# Shaping a minibinder against toxin YafO

The target is toxin YafO from Burkholderiales.

Target sequence: MATKLTEAIRNQLRESGLDPTNFAAEFDLWKSRGPNGEYSSYLFGKDGAYGSPEVNGVPNTLRHVHLVPLKDVSTLTRWDKDWRRRTRKRSDRHLVYVSDPYYGHLLLWILDEPGSHEIALMKSPDARQLMLQFATVADHFIQTGEIIA

Starting binder: MTTIEKLLELAKKVKSARKILKRSLKYFTKKGIPIDESFYQAQVEFVEGMLRDKEDYENGDSDYGYNYDDNISEDDIEELISLIRQLIELNQQ

Backbone model:
């Protein structure tokens, strides 16, 4: 199953000095191991749905996975510990994505630390608009396979 | 247990699996694409992910709550069985 990227996350990855194609390949390999393989990557941690917002009654359209933290030494130390122990790795750096059994996976954006959790809670108008934009892109992808961002 | 039997068991727990199967049937029928074991396996894997999300919620380890509709009815189950039988028949053509 192929992993695709929005132009937005491609630019975000390039600006961070990362190869978007390699990042997508790493995600694809990790995701292919299913829920029981969640712990099998250093880069990708706790995986789950956002729960909201819905677009046209399609729940669980958006997903997130926690990414290795880059800014907080104490969080990185805990991440390393969880990695070695095969327990769930958590951070406030979240990859937003959607999965479809026919079209594959689409990576949308990285919500950077800190504040990823607060954006997902949609407590401000700006956060709500951002999450709705993600949900709209995700819904279009699962309906058509097309990428509109 | 066959992939189809496993999918039926999983679909009893998650209404969203029914929606996925209906969309998949419509898509493959429209495109004339053969429905094979890889198709059923992909559906099972997707439902397993949704069940993991539900387990996380029930165990208090869900970041943002749970929005899957898990109130599946007997009518929903009968429809799902009908859809899977249709997929098997298409796969035999």
């Amino acid at each position: 199953m192929a992993t695709k990227l929005t132009e937005a996350i491609r630019n975000q990855l390039r600006e961070s000095g990362l190869d978007p194609t390699n990042f997508a390949a790493e995600f694809d390999l990790w995701k292919s191991r299913g829920p029981n393989g969640e712990y099998s990557s250093y880069l990708f941690g706790k995986d789950g749905a956002y729960g909201s917002p819905e677009v046209n009654g399609v729940p669980n359209t958006l997903r997130h996975v926690h990414l290795v933290p880059l800014k907080d030494v104490s969080t990185l130390t805990r991440w390393d510990k969880d990695w070695r122990r095969r327990t769930r790795k958590r951070s406030d750096r979240h990859l937003v994505y959607v999965s479809d059994p026919y079209y594959g996976h689409l990576l949308l954006w990285i919500l950077d630390e800190p504040g990823s959790h607060e954006i997902a809670l949609m407590k401000s108008p700006d956060a709500r608009q951002l999450m709705l934009q993600f949900a709209t892109v995700a819904d279009h992808f699962i309906q058509t396979g097309e990428i509109i961002a | 247990m066959t992939t189809i039997e496993k999918l039926l068991e999983l679909a009893k727990k998650v209404k969203s699996a029914r929606k996925i199967l209906k969309r998949s049937l419509k898509y493959f029928t429209k495109k004339g694409i053969p429905i094979d074991e890889s198709f059923y396996q992909a559906q099972v894997e997707f439902v397993e992910g949704m069940l993991r999300d539900k387990e996380d919620y029930e165990n208090g380890d869900s970041d943002y709550g749970y929005n899957y509709d898990d109130n599946i009815s007997e009518d929903d189950i009968e429809e799902l069985i009908s859809l899977i039988r249709q997929l098997i028949e298409l796969n035999q053509q």

All structures and outcomes here come from computed predictions, not from measurements of binding.

## The binder's helices and the rim of the interface

After p.Ser82Glu in the binder, predicted affinity is about the same. Neither side chain makes a lasting target contact from this spot in helix 4, so the starting design remains the current lead.

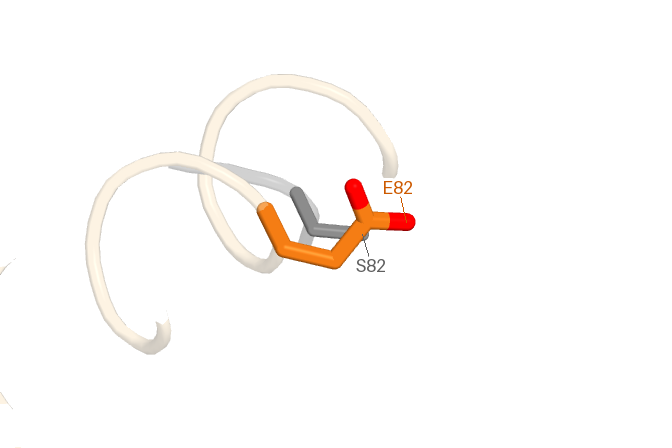
The site of p.Ser82Glu, with the old side chain gray and the new one orange; target residues, blue in close-ups, are too distant to appear. Dashes in these pictures mark polar contacts in a single prediction; the description keeps to bonds found in a majority of the models.

The mutant combining p.Phe39Ile, p.Phe46Val and p.Arg52Tyr has far lower predicted affinity than the current lead, and no reliable bound position. Binder Phe39 has no stable contact, but Phe46 rests against target Ser99 and Pro101, while binder Arg52 forms a salt bridge with target Glu38 and a hydrogen bond to the target's Pro35 backbone. Valine's shorter reach and tyrosine's lack of charge could both contribute.

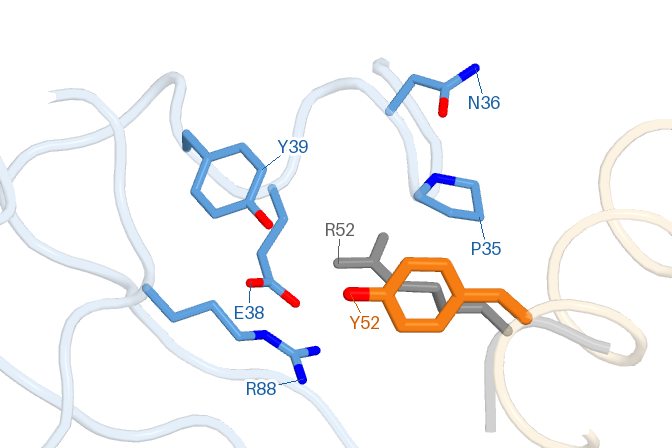
The p.Arg52Tyr replacement, overlaid on the lead's pose, near target Pro35, Glu38 and Arg88.

Given p.Phe46Trp, p.Tyr64His and p.Asn67Ser, the mutant is expected to fall short of the current lead. Binder Trp46 keeps the old contacts and adds target Asp100, but the binder's loop after helix 3 loses ground. Its new histidine lacks tyrosine's hydrogen bonds to target His94 and His117 and its packing against target His117 and Leu121. The serine gives up asparagine's hold on target Gly51, Pro59 and Asn60. These losses plausibly outweigh the gains.

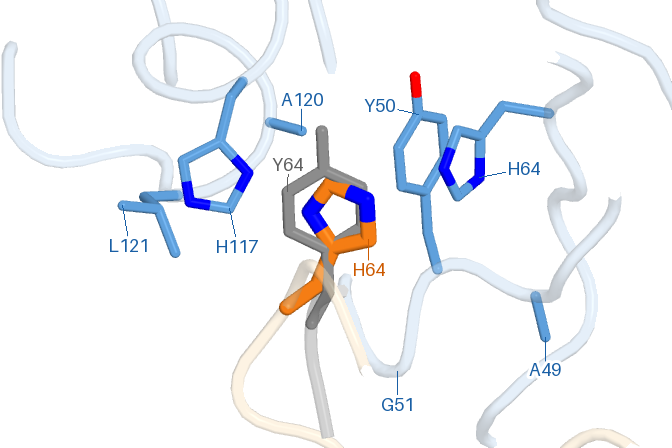
Binder p.Tyr64His among target Tyr50, His64, His117, Ala120 and Leu121.

## The charged face of helix 3

Together, p.Phe46Asn and p.Asp56Glu produce far looser predicted binding than the current lead. No dependable complex emerges. Asparagine puts a polar group where a ring meets target Pro101, and glutamate lengthens the side chain that pairs with target Arg88. Either could be responsible.

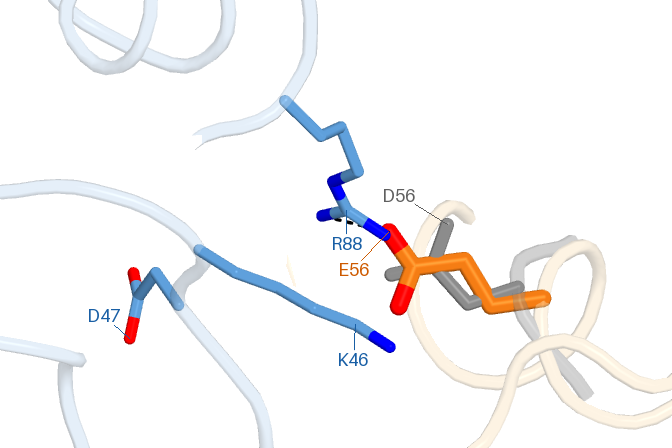
The p.Asp56Glu replacement beside target Lys46, Asp47 and Arg88.

Carrying p.Asp53Gln, the binder is predicted to be severely impaired in binding, and its placement becomes uncertain. Binder Asp53 forms a salt bridge with target Arg63. Glutamine can still form hydrogen bonds but is longer and neutral, so this lone replacement suggests that the charge pair is an anchor.

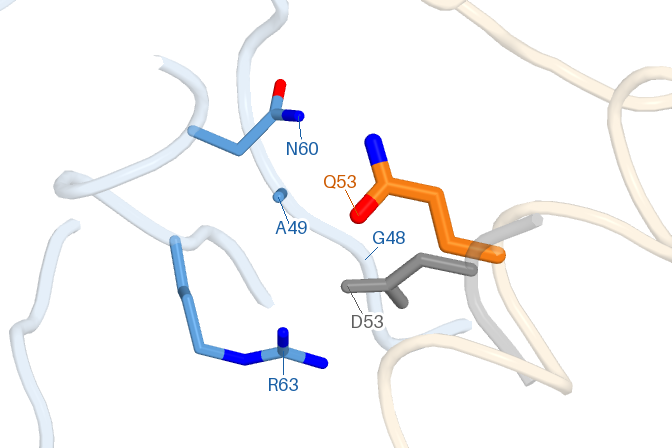
The p.Asp53Gln replacement near target Ala49, Asn60 and Arg63.

After p.Phe46Ser, p.Arg52Glu and p.Tyr68Arg, computed affinity is far lower, with no trustworthy binding arrangement. Serine offers target Pro101 little surface, glutamate would face the like charge of target Glu38, and arginine replaces the ring lying against target Asn60. Their effects cannot be separated.

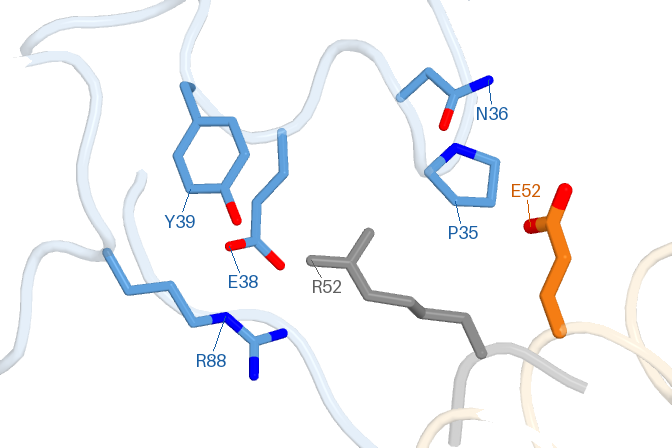
The p.Arg52Glu replacement, overlaid on the lead's pose, near target Pro35, Glu38 and Arg88.

## The loop after helix 3

The p.Tyr68Pro mutant has higher predicted affinity than the current lead and takes its place. Proline gives up tyrosine's contact with target Asn60, yet its neighbors gain: binder Tyr64 adds a hydrogen bond to the backbone of target His117, and binder Tyr66 settles against target Ala49 and Gly51. Proline restricts the backbone, so it may favor a loop shape that presents these rings well.

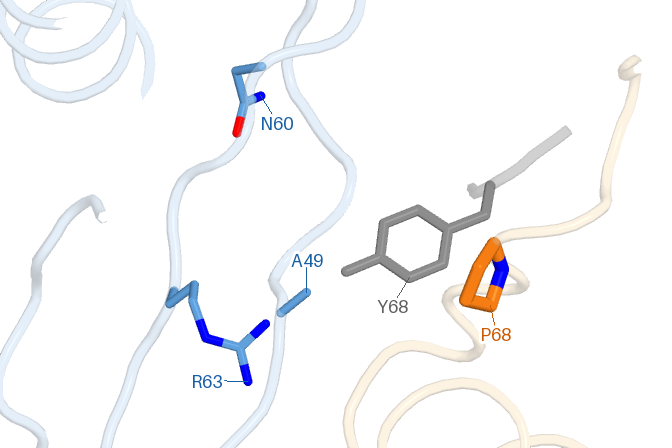
The p.Tyr68Pro replacement with target Ala49, Asn60 and Arg63.

Given p.Arg52Ala and p.Asp63Tyr, the mutant is expected to fall far short of the current lead. It cannot be placed reliably. Binder Asp63 pairs with target Lys46 and hydrogen-bonds to target His64 and His66, a polar niche probably ill suited to a bulky neutral ring. Alanine also removes the charge that pairs with target Glu38.

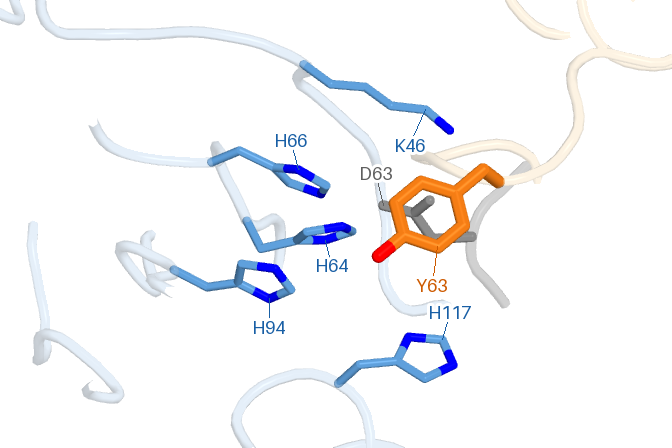
The p.Asp63Tyr replacement, overlaid on the lead's pose, among target Lys46, His64 and His66.

On its own, p.Tyr64Glu produces looser modelled binding than the current lead. The binder's tyrosine nestles among target Tyr50, His64, His117, Ala120 and Leu121. Glutamate touches only target His117 and Leu121 and loses the hydrogen bonds, suggesting that this pocket prefers a broad ring to a flexible, charged chain.

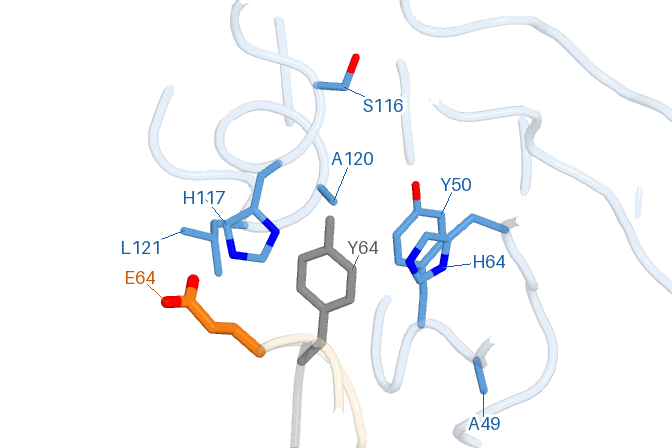
Binder p.Tyr64Glu among target Tyr50, His64, His117 and Leu121.

## Nonpolar and charged contacts around helix 3

Carrying p.Phe46Ile and p.Leu80Asp, the binder is improved in predicted binding and becomes the current lead. Binder Ile46 lies against target Asp100 and Pro101, where phenylalanine meets Ser99 and Pro101. Binder Phe39 now reaches target Pro101 and binder Glu45 reaches target Met1, although binder Ile33 leaves target Tyr102. A compact hydrophobic residue may let the helix seat better, but Asp80 could contribute too, even though neither residue at binder position 80 keeps a target contact.

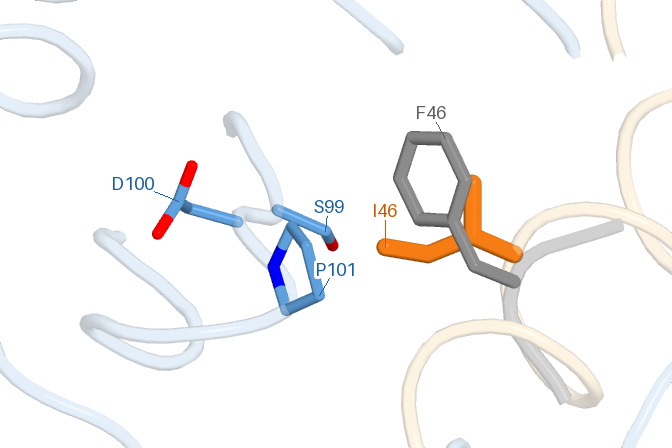
The p.Phe46Ile replacement against target Ser99, Asp100 and Pro101.

After p.Asp53Phe and p.Tyr66His, predicted affinity is far lower and the bound geometry is unclear. Phenylalanine cannot form the salt bridge to target Arg63, echoing the glutamine result. The smaller histidine may also cover target Ala49 and Gly51 less well.

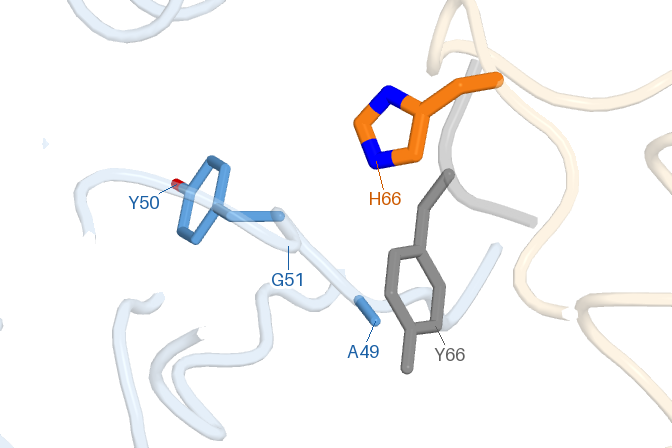
The p.Tyr66His replacement, overlaid on the lead's pose, beside target Ala49, Tyr50 and Gly51.

The mutant with p.Glu45Gln, p.Arg52Leu and p.Asp61Pro has far lower computed affinity than the current lead and no convincing fit. Binder Asp61 forms salt bridges with target Lys46, Arg88 and Arg90, plus a backbone hydrogen bond to that lysine. Proline removes the charge and may distort the loop. Leucine cannot pair with target Glu38, and glutamine alters a residue touching target Met1 and Lys31, so the cause may be shared.

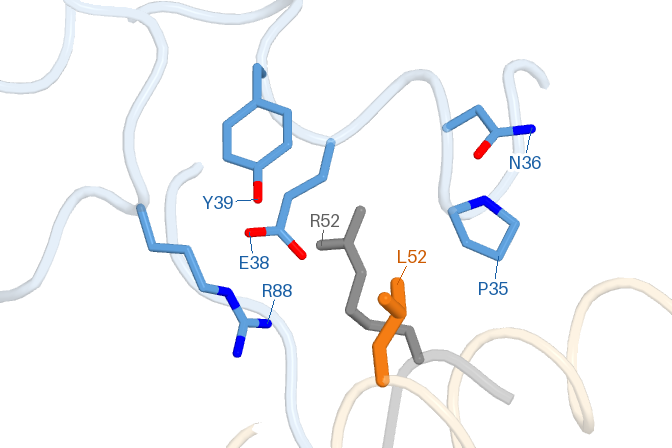
The p.Arg52Leu replacement near target Pro35, Glu38 and Arg88.

## The loop's aromatic contacts

Given p.Tyr66Phe, p.Asp70Tyr and p.Asn91Gln, the mutant is expected to surpass the current lead, and all three replacements carry forward. Binder Phe66 keeps tyrosine's contacts with target Ala49 and Gly51 and extends to target Pro59 and Asn60, while binder Ile33 regains target Tyr102. Binder positions 70 and 91 have no persistent contact before or after. The wider packing may help, but this mutant does not isolate it.

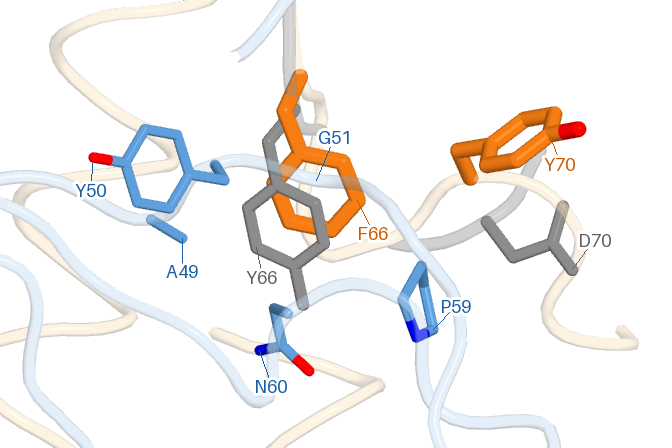
The p.Tyr66Phe and p.Asp70Tyr replacements with target Ala49, Gly51, Pro59 and Asn60.

Together, p.Ile20Leu, p.Gln43Ala and p.Phe66Tyr produce far looser predicted binding than the current lead, with no credible bound position. Alanine trims a side chain resting on target Pro101, and tyrosine restores the loop ring's hydroxyl. Binder Ile20 has no stable target contact, so its replacement might act through the fold.

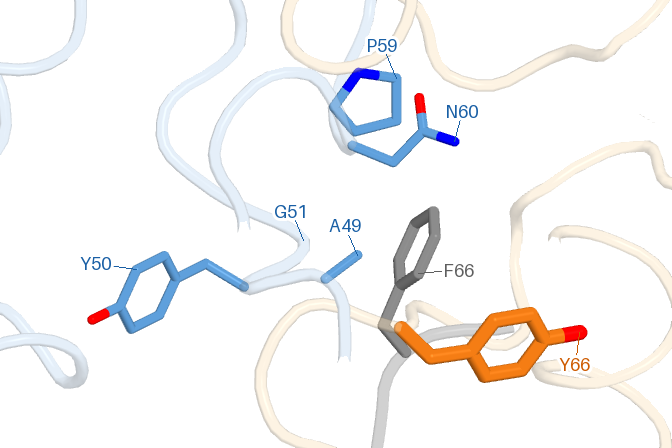
The p.Phe66Tyr replacement, overlaid on the lead's pose, near target Ala49, Gly51, Pro59 and Asn60.

Carrying p.Phe66Tyr alone, the binder is essentially unchanged in predicted binding, and the current lead stays. Tyrosine retains only the contact with target Gly51. Phenylalanine's wider packing therefore seems dispensable, and this swap by itself explains neither of the previous two results.

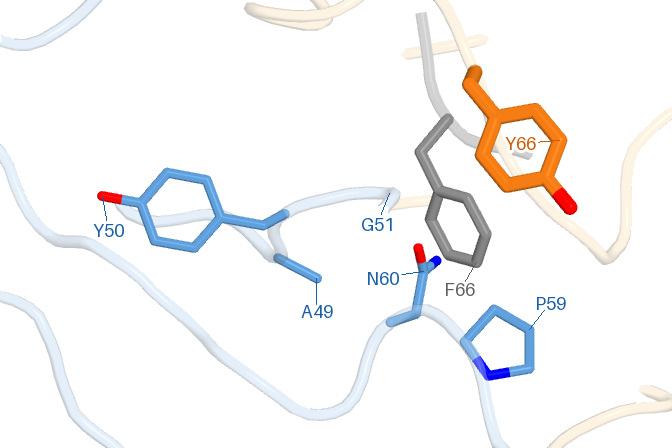
The p.Phe66Tyr replacement beside target Ala49, Gly51, Pro59 and Asn60.

After p.Phe66Tyr and p.Arg85Lys, modelled affinity is lower. The ring loses target Pro59 and binder Phe39 loses target Tyr102, while binder position 85 has no lasting contact with either side chain. Since tyrosine alone is tolerated, the lysine or the combination is implicated, presumably indirectly.

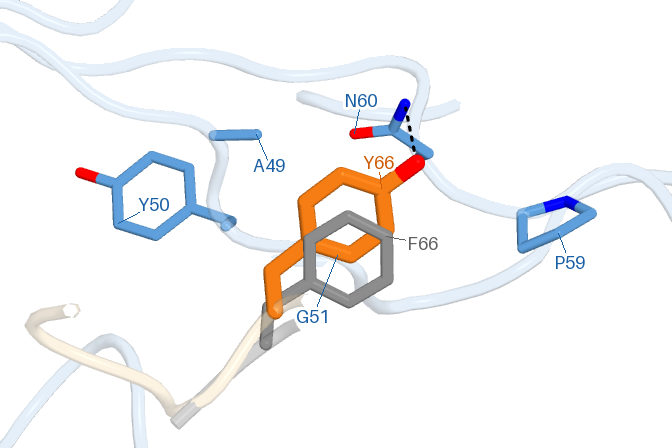
The p.Phe66Tyr site in this double mutant, with target Ala49, Gly51, Pro59 and Asn60.

The mutant pairing p.Phe66Tyr with p.Gln91Asn has lower predicted affinity than the current lead. Tyrosine touches only target Gly51, as it does in the single mutant, and neither amide at binder position 91 engages the target. The comparison favors binder Gln91 in this setting, but the contacts do not explain why.

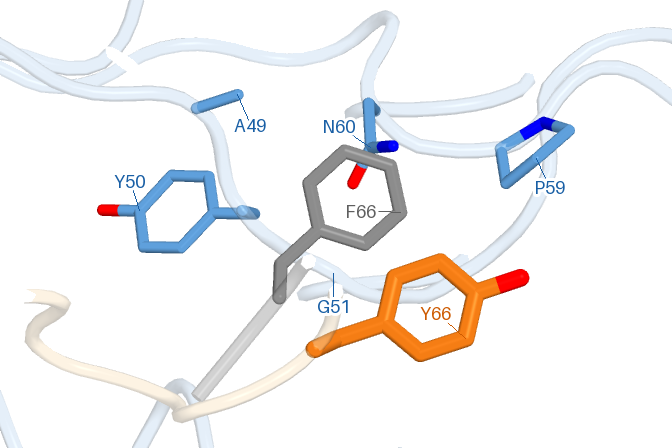
The p.Phe66Tyr site alongside target Ala49, Tyr50, Gly51, Pro59 and Asn60.

Given p.Tyr64Phe and p.Phe66Tyr, the mutant is expected to roughly equal the current lead, which is retained. Binder Phe64 loses the hydrogen bonds to target His117 but packs against the same pocket residues. Read beside the histidine and glutamate mutants, this suggests that filling the pocket matters more than the hydroxyl.

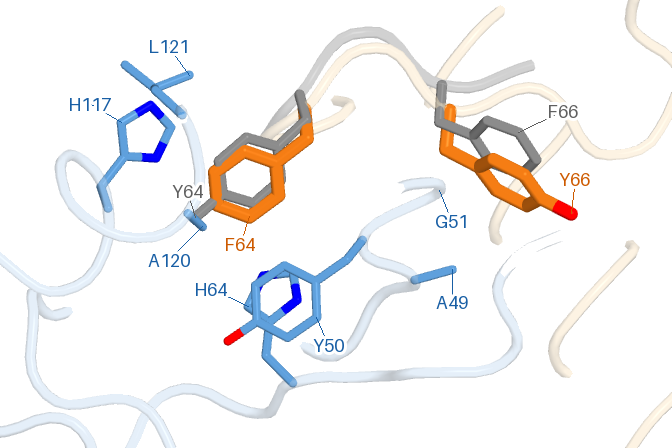
Binder p.Tyr64Phe and p.Phe66Tyr with target Ala49, Tyr50, Gly51, His64, His117 and Leu121.

## The whole interface

The best design carries p.Phe46Ile, p.Tyr66Phe, p.Tyr68Pro, p.Asp70Tyr, p.Leu80Asp and p.Asn91Gln. It is predicted to bind far better than the start, with a confidently modelled interface.

Final binder: MTTIEKLLELAKKVKSARKILKRSLKYFTKKGIPIDESFYQAQVEIVEGMLRDKEDYENGDSDYGFNPDYNISEDDIEEDISLIRQLIELQQQ

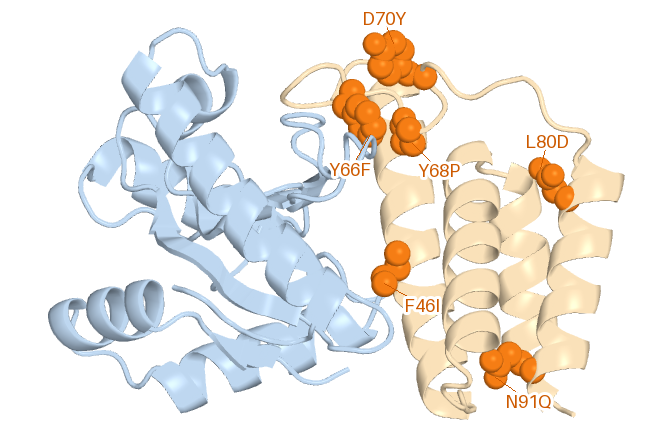
The final complex, with the target pale blue, the binder pale orange and side chains that differ from the start as orange spheres.

The predictions favor acidic binder residues facing the target's basic ones: Asp53 at target Arg63, Asp56 at target Arg88, Asp61 among target Lys46, Arg88 and Arg90, and Asp63 at target Lys46. The evidence is clearest for Asp53, since the others change only in combination. The same caution applies to binder Arg52, opposite target Glu38, although every mutant lacking it fares far worse.

They also favor tyrosine or phenylalanine at binder positions 64 and 66, proline at 68, and a hydrophobic side chain such as isoleucine at 46 against target Pro101. They argue against disrupting the salt bridges, putting an acid at binder position 64 and, less certainly, making position 46 small and polar. Even conservative replacements away from the interface, as at binder positions 85 and 91, should not be assumed harmless.